Tuning a minibinder against a DUF1491 family protein

The target is a DUF1491 family protein from Pseudomonadota.

Target sequence: MSVLKTKFWVDALIRRAELGLASVYVIRRGDEDAGSVLVKVVVDRSLAQLYVPARDDQGERVWSRRAETDEASLDAWCHKRADQDPDLWVIEIEDRHGRHFLTEPVELPGPG

Starting binder: QEFRNSLREAFFERYRRIGDREGFVEFVELQLPFVSESAIDEIFRDFQEVVKSGSPEAFFDFLRRYQ

This is the structural model for those sequences.
Amino acid sequence: MSVLKTKFWVDALIRRAELGLASVYVIRRGDEDAGSVLVKVVVDRSLAQLYVPARDDQGERVWSRRAETDEASLDAWCHKRADQDPDLWVIEIEDRHGRHFLTEPVELPGPG
Amino acid sequence: QEFRNSLREAFFERYRRIGDREGFVEFVELQLPFVSESAIDEIFRDFQEVVKSGSPEAFFDFLRRYQ
Repeated sequence: MSVLKTKFWVDALIRRAELGLASVYVIRRGDEDAGSVLVKVVVDRSLAQLYVPARDDQGERVWSRRAETDEASLDAWCHKRADQDPDLWVIEIEDRHGRHFLTEPVELPGPG
Repeated sequence: QEFRNSLREAFFERYRRIGDREGFVEFVELQLPFVSESAIDEIFRDFQEVVKSGSPEAFFDFLRRYQ
């Protein structure tokens, strides 16, 4: 059980991004206590990245970065996931350096 | 139409309908959680002008201004 409500976690992400001079939008509000969160980072018109919650082979929480980098494909994925999960949050970060401001490890896409 | 900005379009359409202060306070708590409560009425007036324009670009510029 999480000690930190999802809303507080989201606010902390917003704070970190603001301090880093990135822009953040809560595109979709999810469940404030226990909602899952998707984080999309928009670098420019040709590059975006989507971070999806996952578990590593030890069961620890990680972020899985989607392989797609075009915003339209990532948005479609987000819409499909949101249709299936009413508790889902979708956060968009705009940052030209591609920073995501996440605090858990990130697993990059690959054949694995 | 390109599918590129569908999340942003849905986001703008959802929130441009806020027409009263109570709804705006809830929006600020979500989107701009670190804005001072004393500034809310000033920001609400700016928000009303922005959504009246009908421009998604102006809406996102508004959000960037107050972050």

Every structure and every effect on binding described here is a computational prediction, not a measurement.

Is a variant with the binder mutations R16A, E29R and V51M worth synthesizing for tighter binding? No, it is predicted to bind far worse than the starting design. Binder E29 originally makes a backbone hydrogen bond to target K7, while R16 and V51 have no steady contact. The variant cannot be placed reliably on the target, and the contacts do not explain why.

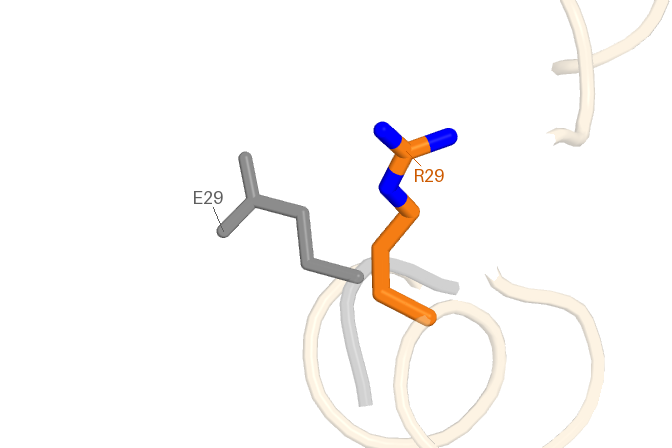
E29R is overlaid on the starting pose, with the old side chain gray and the new one orange; target residues, blue in close-ups, are too distant to appear here. The close-ups each come from a single predicted structure, whose polar contacts are dashed; a bond that most other predictions lack is treated as absent in the text.

How does R4K, E26L, F34Y and Q67G stack up against the parent, meaning the best design so far? Far behind it in predicted binding, with no dependable pose. In the parent, binder F34 rests against target D11, I14 and R15, and binder Q67 touches target E18 and hydrogen bonds to the V24 backbone. Tyrosine adds a hydroxyl to accommodate and glycine removes a side chain, so either could hurt. Binder R4 and E26 have little or no contact to lose.

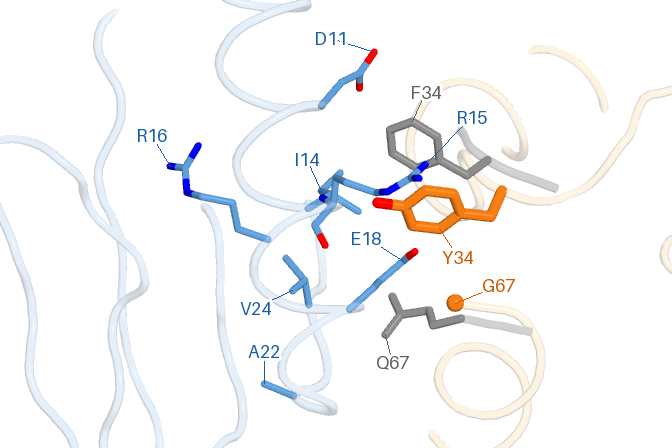
F34Y and Q67G are overlaid on the parent's pose near target D11, I14, R15, E18 and V24.

Is combining N5G, G19K, E29R and A58L harmful or helpful to the complex? Helpful, by prediction, and this variant becomes the parent. Binder R29 keeps the backbone bond to target K7 despite bringing two positive charges together. Binder position 5 still only grazes target E71 and D75, and positions 19 and 58 stay off the interface, so the contacts leave the gain unexplained. Since E29R is tolerated here, suspicion in the first trial shifts toward R16A or V51M.

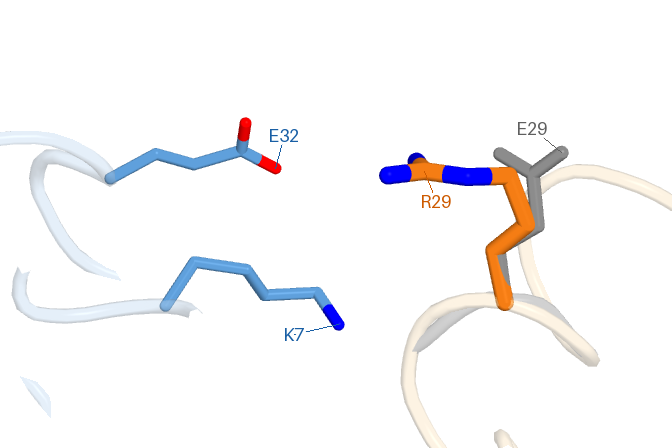
E29R is shown with target K7 and E32.

Does binding rise after R8W, L30K and Q67N? No, it is predicted to fall sharply, and the binder's placement becomes uncertain. Binder R8, in helix 1, forms salt bridges with target E92 and E94, which tryptophan cannot replace. Binder L30, in helix 2, nestles against target V26, R29 and W89, a partly hydrophobic, partly positive patch that probably suits lysine poorly. Asparagine at 67 also shortens the reach toward target V24.

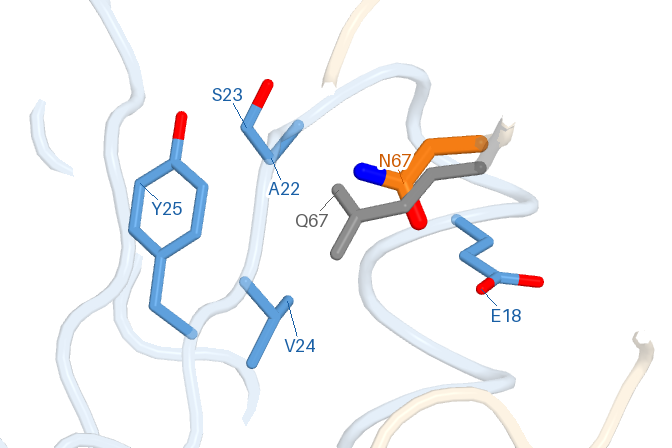
Q67N is overlaid on the parent's pose near target E18, V24 and Y25.

Is the R8N, L63A and Q67W variant worth making? No, its computed binding is much poorer, and no trustworthy pose emerges. The binder again gives up the charge that pairs with target E92 and E94. Alanine removes most of the helix 4 leucine that leans on target Y25, and tryptophan puts a bulky ring where glutamine bonds to the target backbone. Any of these could contribute.

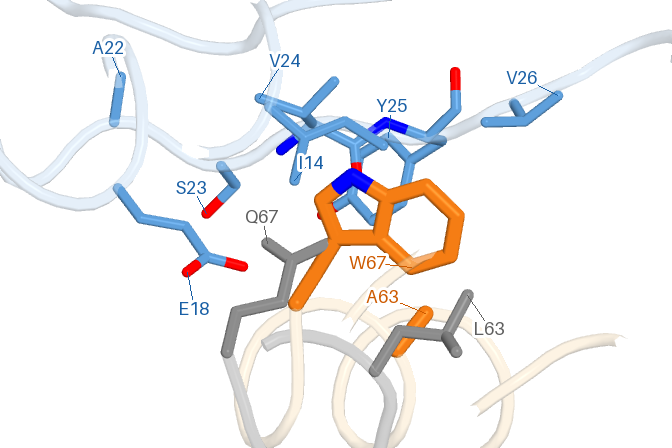
Q67W and L63A are overlaid on the parent's pose near target E18, V24 and Y25.

How does V28A with L30I compare with the parent? It comes out ahead in predicted binding, and both mutations carry forward. Isoleucine keeps leucine's contacts with target V26, R29 and W89 and adds K7, while binder position 28 has no steady contact before or after. Elsewhere, binder R4 settles against target R45, and binder E26 comes near the like-charged target E32. A better fit of the beta-branched isoleucine is plausible, but this trial cannot separate it from V28A.

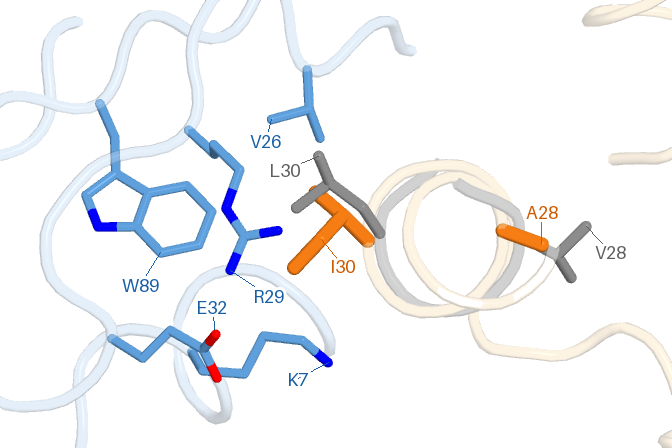
L30I and V28A are shown with target K7, V26, R29, E32 and W89.

Do I30F, P33W, F34Q and L63M harm or help the complex? They harm it badly in the prediction. Binder F30 holds on to target R29 but loses K7, V26 and W89, suggesting that the ring fits poorly there. In the following loop, binder P33 and F34 normally cover target D11 and I14, whereas W33 makes no steady contact and Q34 only brushes target R15. Binder M63 still meets target Y25, so the visible damage centres on the other mutations.

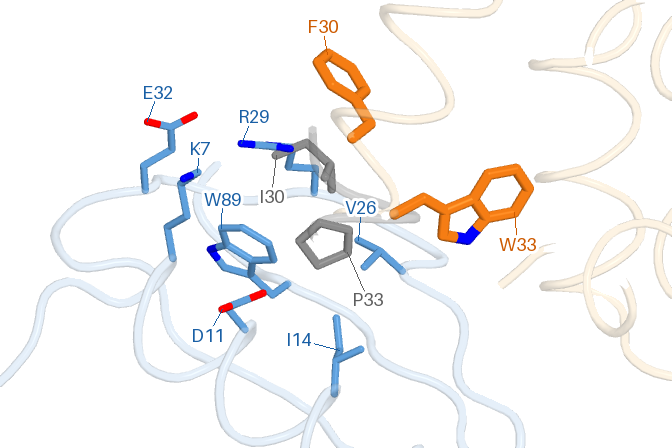
I30F and P33W are shown with target K7, D11, I14, V26, R29 and W89.

Does binding strengthen with E26K, I30A, Q31M and F60Y? No, modelled binding drops steeply, and the binder shifts on the target. Reversing the charge at 26 removes a salt bridge the parent makes with target R29. Alanine at 30 loses isoleucine's packing, and methionine at 31 loses glutamine's hydrogen bond to the target V26 backbone. Binder Y60 keeps target Y25 and adds a hydrogen bond to the I27 backbone, but the new contacts evidently do not compensate.

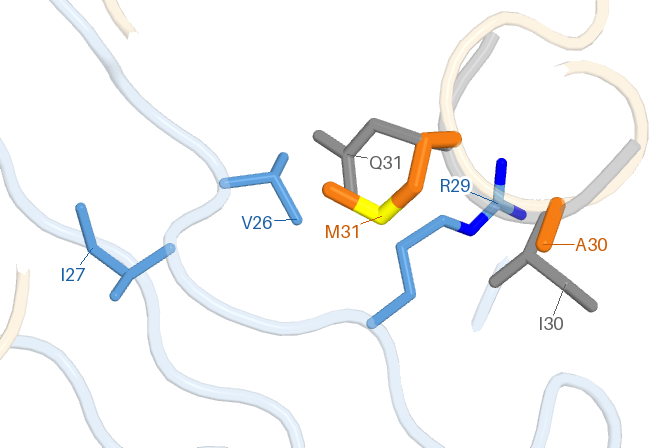
I30A and Q31M are shown with target V26, I27 and R29, with the parent overlaid on the new pose.

Would F11L with S36P be worth synthesizing? No, it is expected to bind worse. Binder position 11, in helix 1, touches target I27 with either side chain, and loop position 36 has no steady contact either way. Binder R4 does lose its contact with target R45. Leucine may fill the space less well, or proline may strain the loop, but the contacts do not settle it.

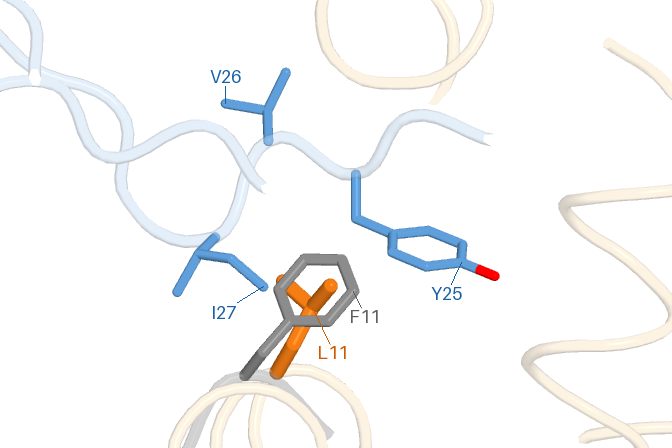
F11L is shown with target Y25, V26 and I27.

Where does the R8I, E26R, P33K and L63V variant stand against the parent? Far behind in predicted binding, without a reliable pose. Binder positions 8 and 26 lose the charges that complement target E92, E94 and R29. Lysine replaces the compact proline beside target D11 and I14, and valine has less reach toward target Y25. Both charge pairing and packing probably suffer.

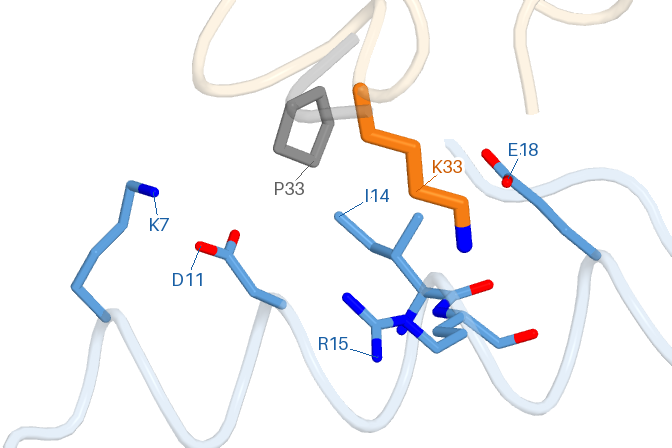
P33K is overlaid on the parent's pose near target K7, D11, I14 and R15.

Is S6K with Q31R harmful or helpful? Very harmful, the prediction says, and it finds no convincing placement. In the parent, binder S6 hydrogen bonds to target H79 and has a backbone bond with D75, while binder Q31 lies against target V26 and bonds to its backbone. Such bonds depend on distance and angle, which longer, charged side chains may fail to match.

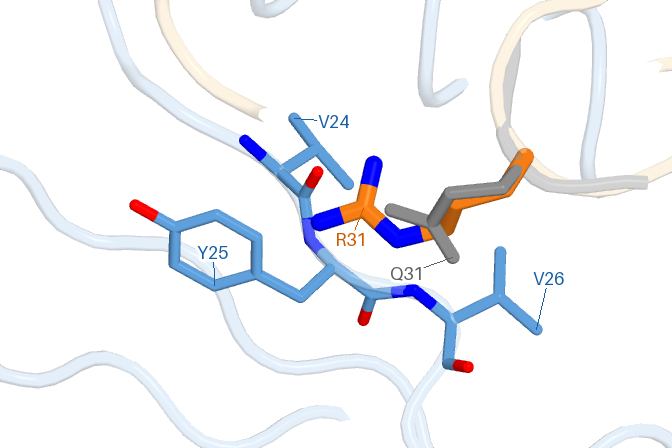
Q31R is overlaid on the parent's pose near target V24, Y25 and V26.

Is the E2Y, L7H, E26Y and R29Q variant worth making for tighter binding? No, predicted binding is far weaker and the pose is unresolved. Binder L7 sits among target I27, D75, C78 and H79, where a polar histidine ring may fit badly. The mutations at 26 and 29 also remove the charges behind the parent's salt bridges from binder E26 to target R29 and from binder R29 to target E32. Binder E2 only skims target R45.

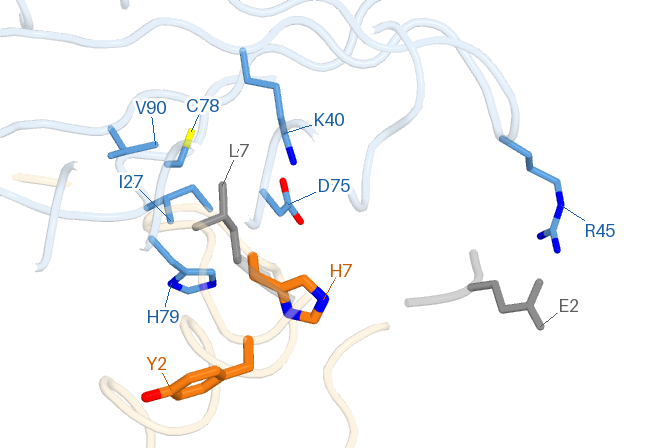
L7H and E2Y are overlaid on the parent's pose near target I27, R45, D75, C78 and H79.

How do G5S, G23E and S53K stack up against the parent? Ahead of it in computed binding, making this the new parent. Serine at 5, just before helix 1, hydrogen bonds to target D75, which glycine hardly reaches. Binder positions 23 and 53 remain without steady contacts, and binder R8 loses its packing against target E92 but keeps its salt bridges. The new bond is a plausible cause, although the two added charges may also matter.

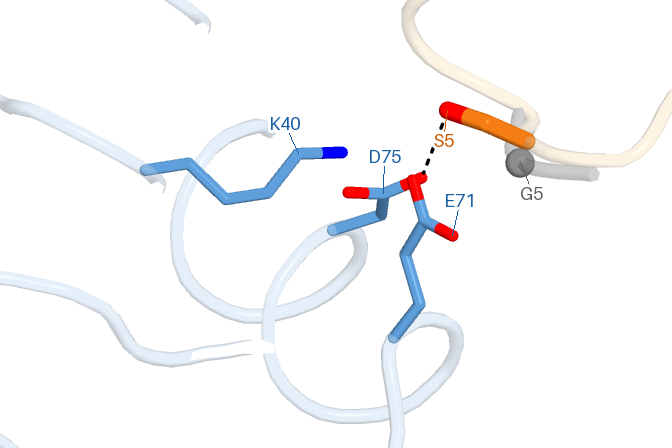
G5S is shown with target K40, E71 and D75.

Does binding rise after L7F, E26Y, R29S and I30K? No, it is predicted to fall a long way, with no credible pose. Phenylalanine may crowd the leucine site between target I27 and H79, and the salt bridges to target R29 and E32 again lose their binder partners. Lysine at 30 once more puts a charge where a hydrophobic side chain meets target V26 and W89.

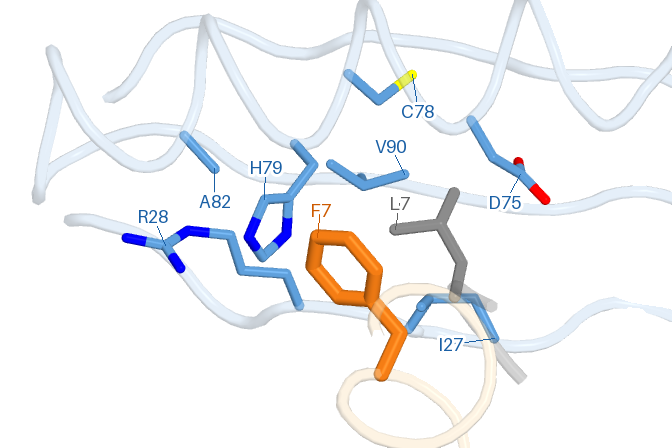
L7F is shown with target I27, D75, C78 and H79.

Is the R8K, R29Q, F60W and R64H variant worth synthesizing? No, it is expected to bind far worse, and its position on the target is uncertain. In the parent's helix 4, F60 lies against target Y25, while R64 hydrogen bonds to that tyrosine and pairs with target E94. Tryptophan is bulkier, and histidine is shorter and mostly uncharged, so this cluster may be disrupted. Lysine at 8 keeps the charge but changes its geometry, and glutamine at 29 cannot form a salt bridge with target E32.

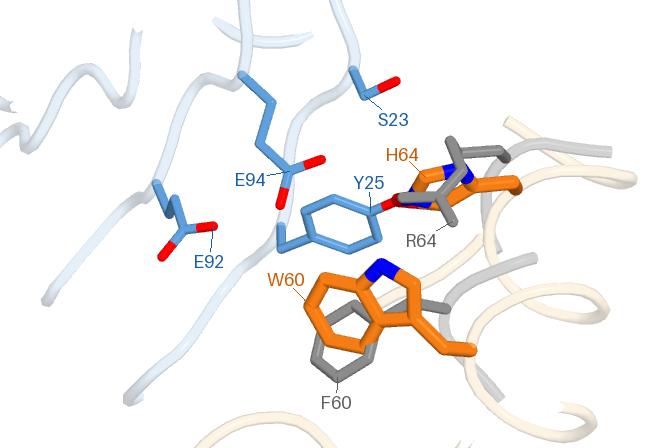
R64H and F60W are shown with target S23, Y25, E92 and E94.

How does E2D with Q31I measure up to the parent? Far behind it in modelled binding, with no well-defined pose. Binder E2 forms a salt bridge with target R45 in this parent, and the shorter aspartate may not reach. Isoleucine's side chain cannot make glutamine's hydrogen bond to the target V26 backbone. Methionine and arginine at 31 also appear in much poorer variants, which suggests a preference for glutamine, although no trial changes it alone.

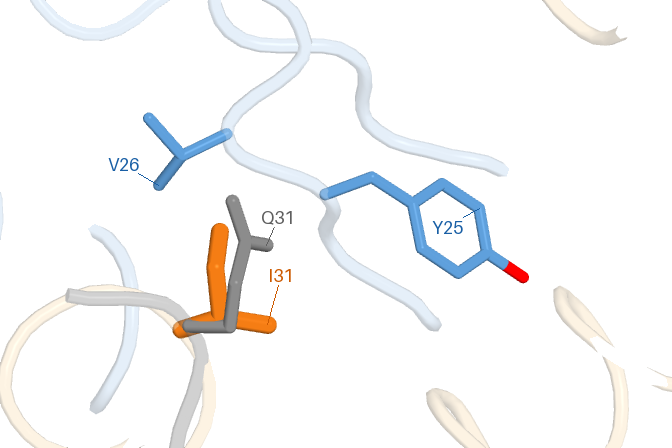
Q31I is overlaid on the parent's pose near target Y25 and V26.

The best design is the parent formed by G5S, G23E and S53K, and it is predicted to bind far better than the start, with a confidently modelled interface. Altogether it carries N5S, G19K, G23E, V28A, E29R, L30I, S53K and A58L.

Final binder: QEFRSSLREAFFERYRRIKDREEFVEFARIQLPFVSESAIDEIFRDFQEVVKKGSPELFFDFLRRYQ

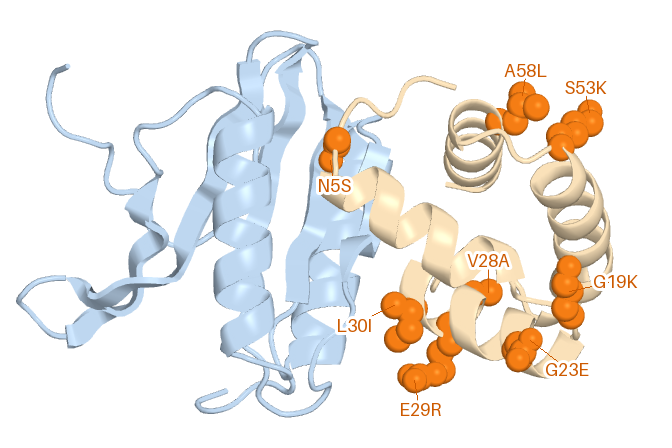
The whole final complex shows the target in pale blue and the binder in pale orange, with side chains that differ from the start as orange spheres.

Against this target, the predictions favor closely fitted hydrophobic side chains on the binder. These are leucine at 7 and phenylalanine at 11 by target I27, isoleucine at 30 against target V26 and W89, proline and phenylalanine at 33 and 34 over target D11 and I14, and phenylalanine and leucine at 60 and 63 on target Y25.

Around them, the predictions favor neutral hydrogen bonders: serines at 5 and 6 for target D75 and H79, and glutamines at 31 and 67 for the target backbone at V26 and V24. They also favor complementary charges, with binder R8 and R64 facing the target's E92 and E94 patch, and binder E2, E26 and R29 facing target R45, R29 and E32 respectively.

The predictions disfavor variants that strip those charges, replace Q31, put rings at 7, or put a charged, aromatic or very small residue at 30. Because every trial combines mutations, these preferences are inferences from whole variants.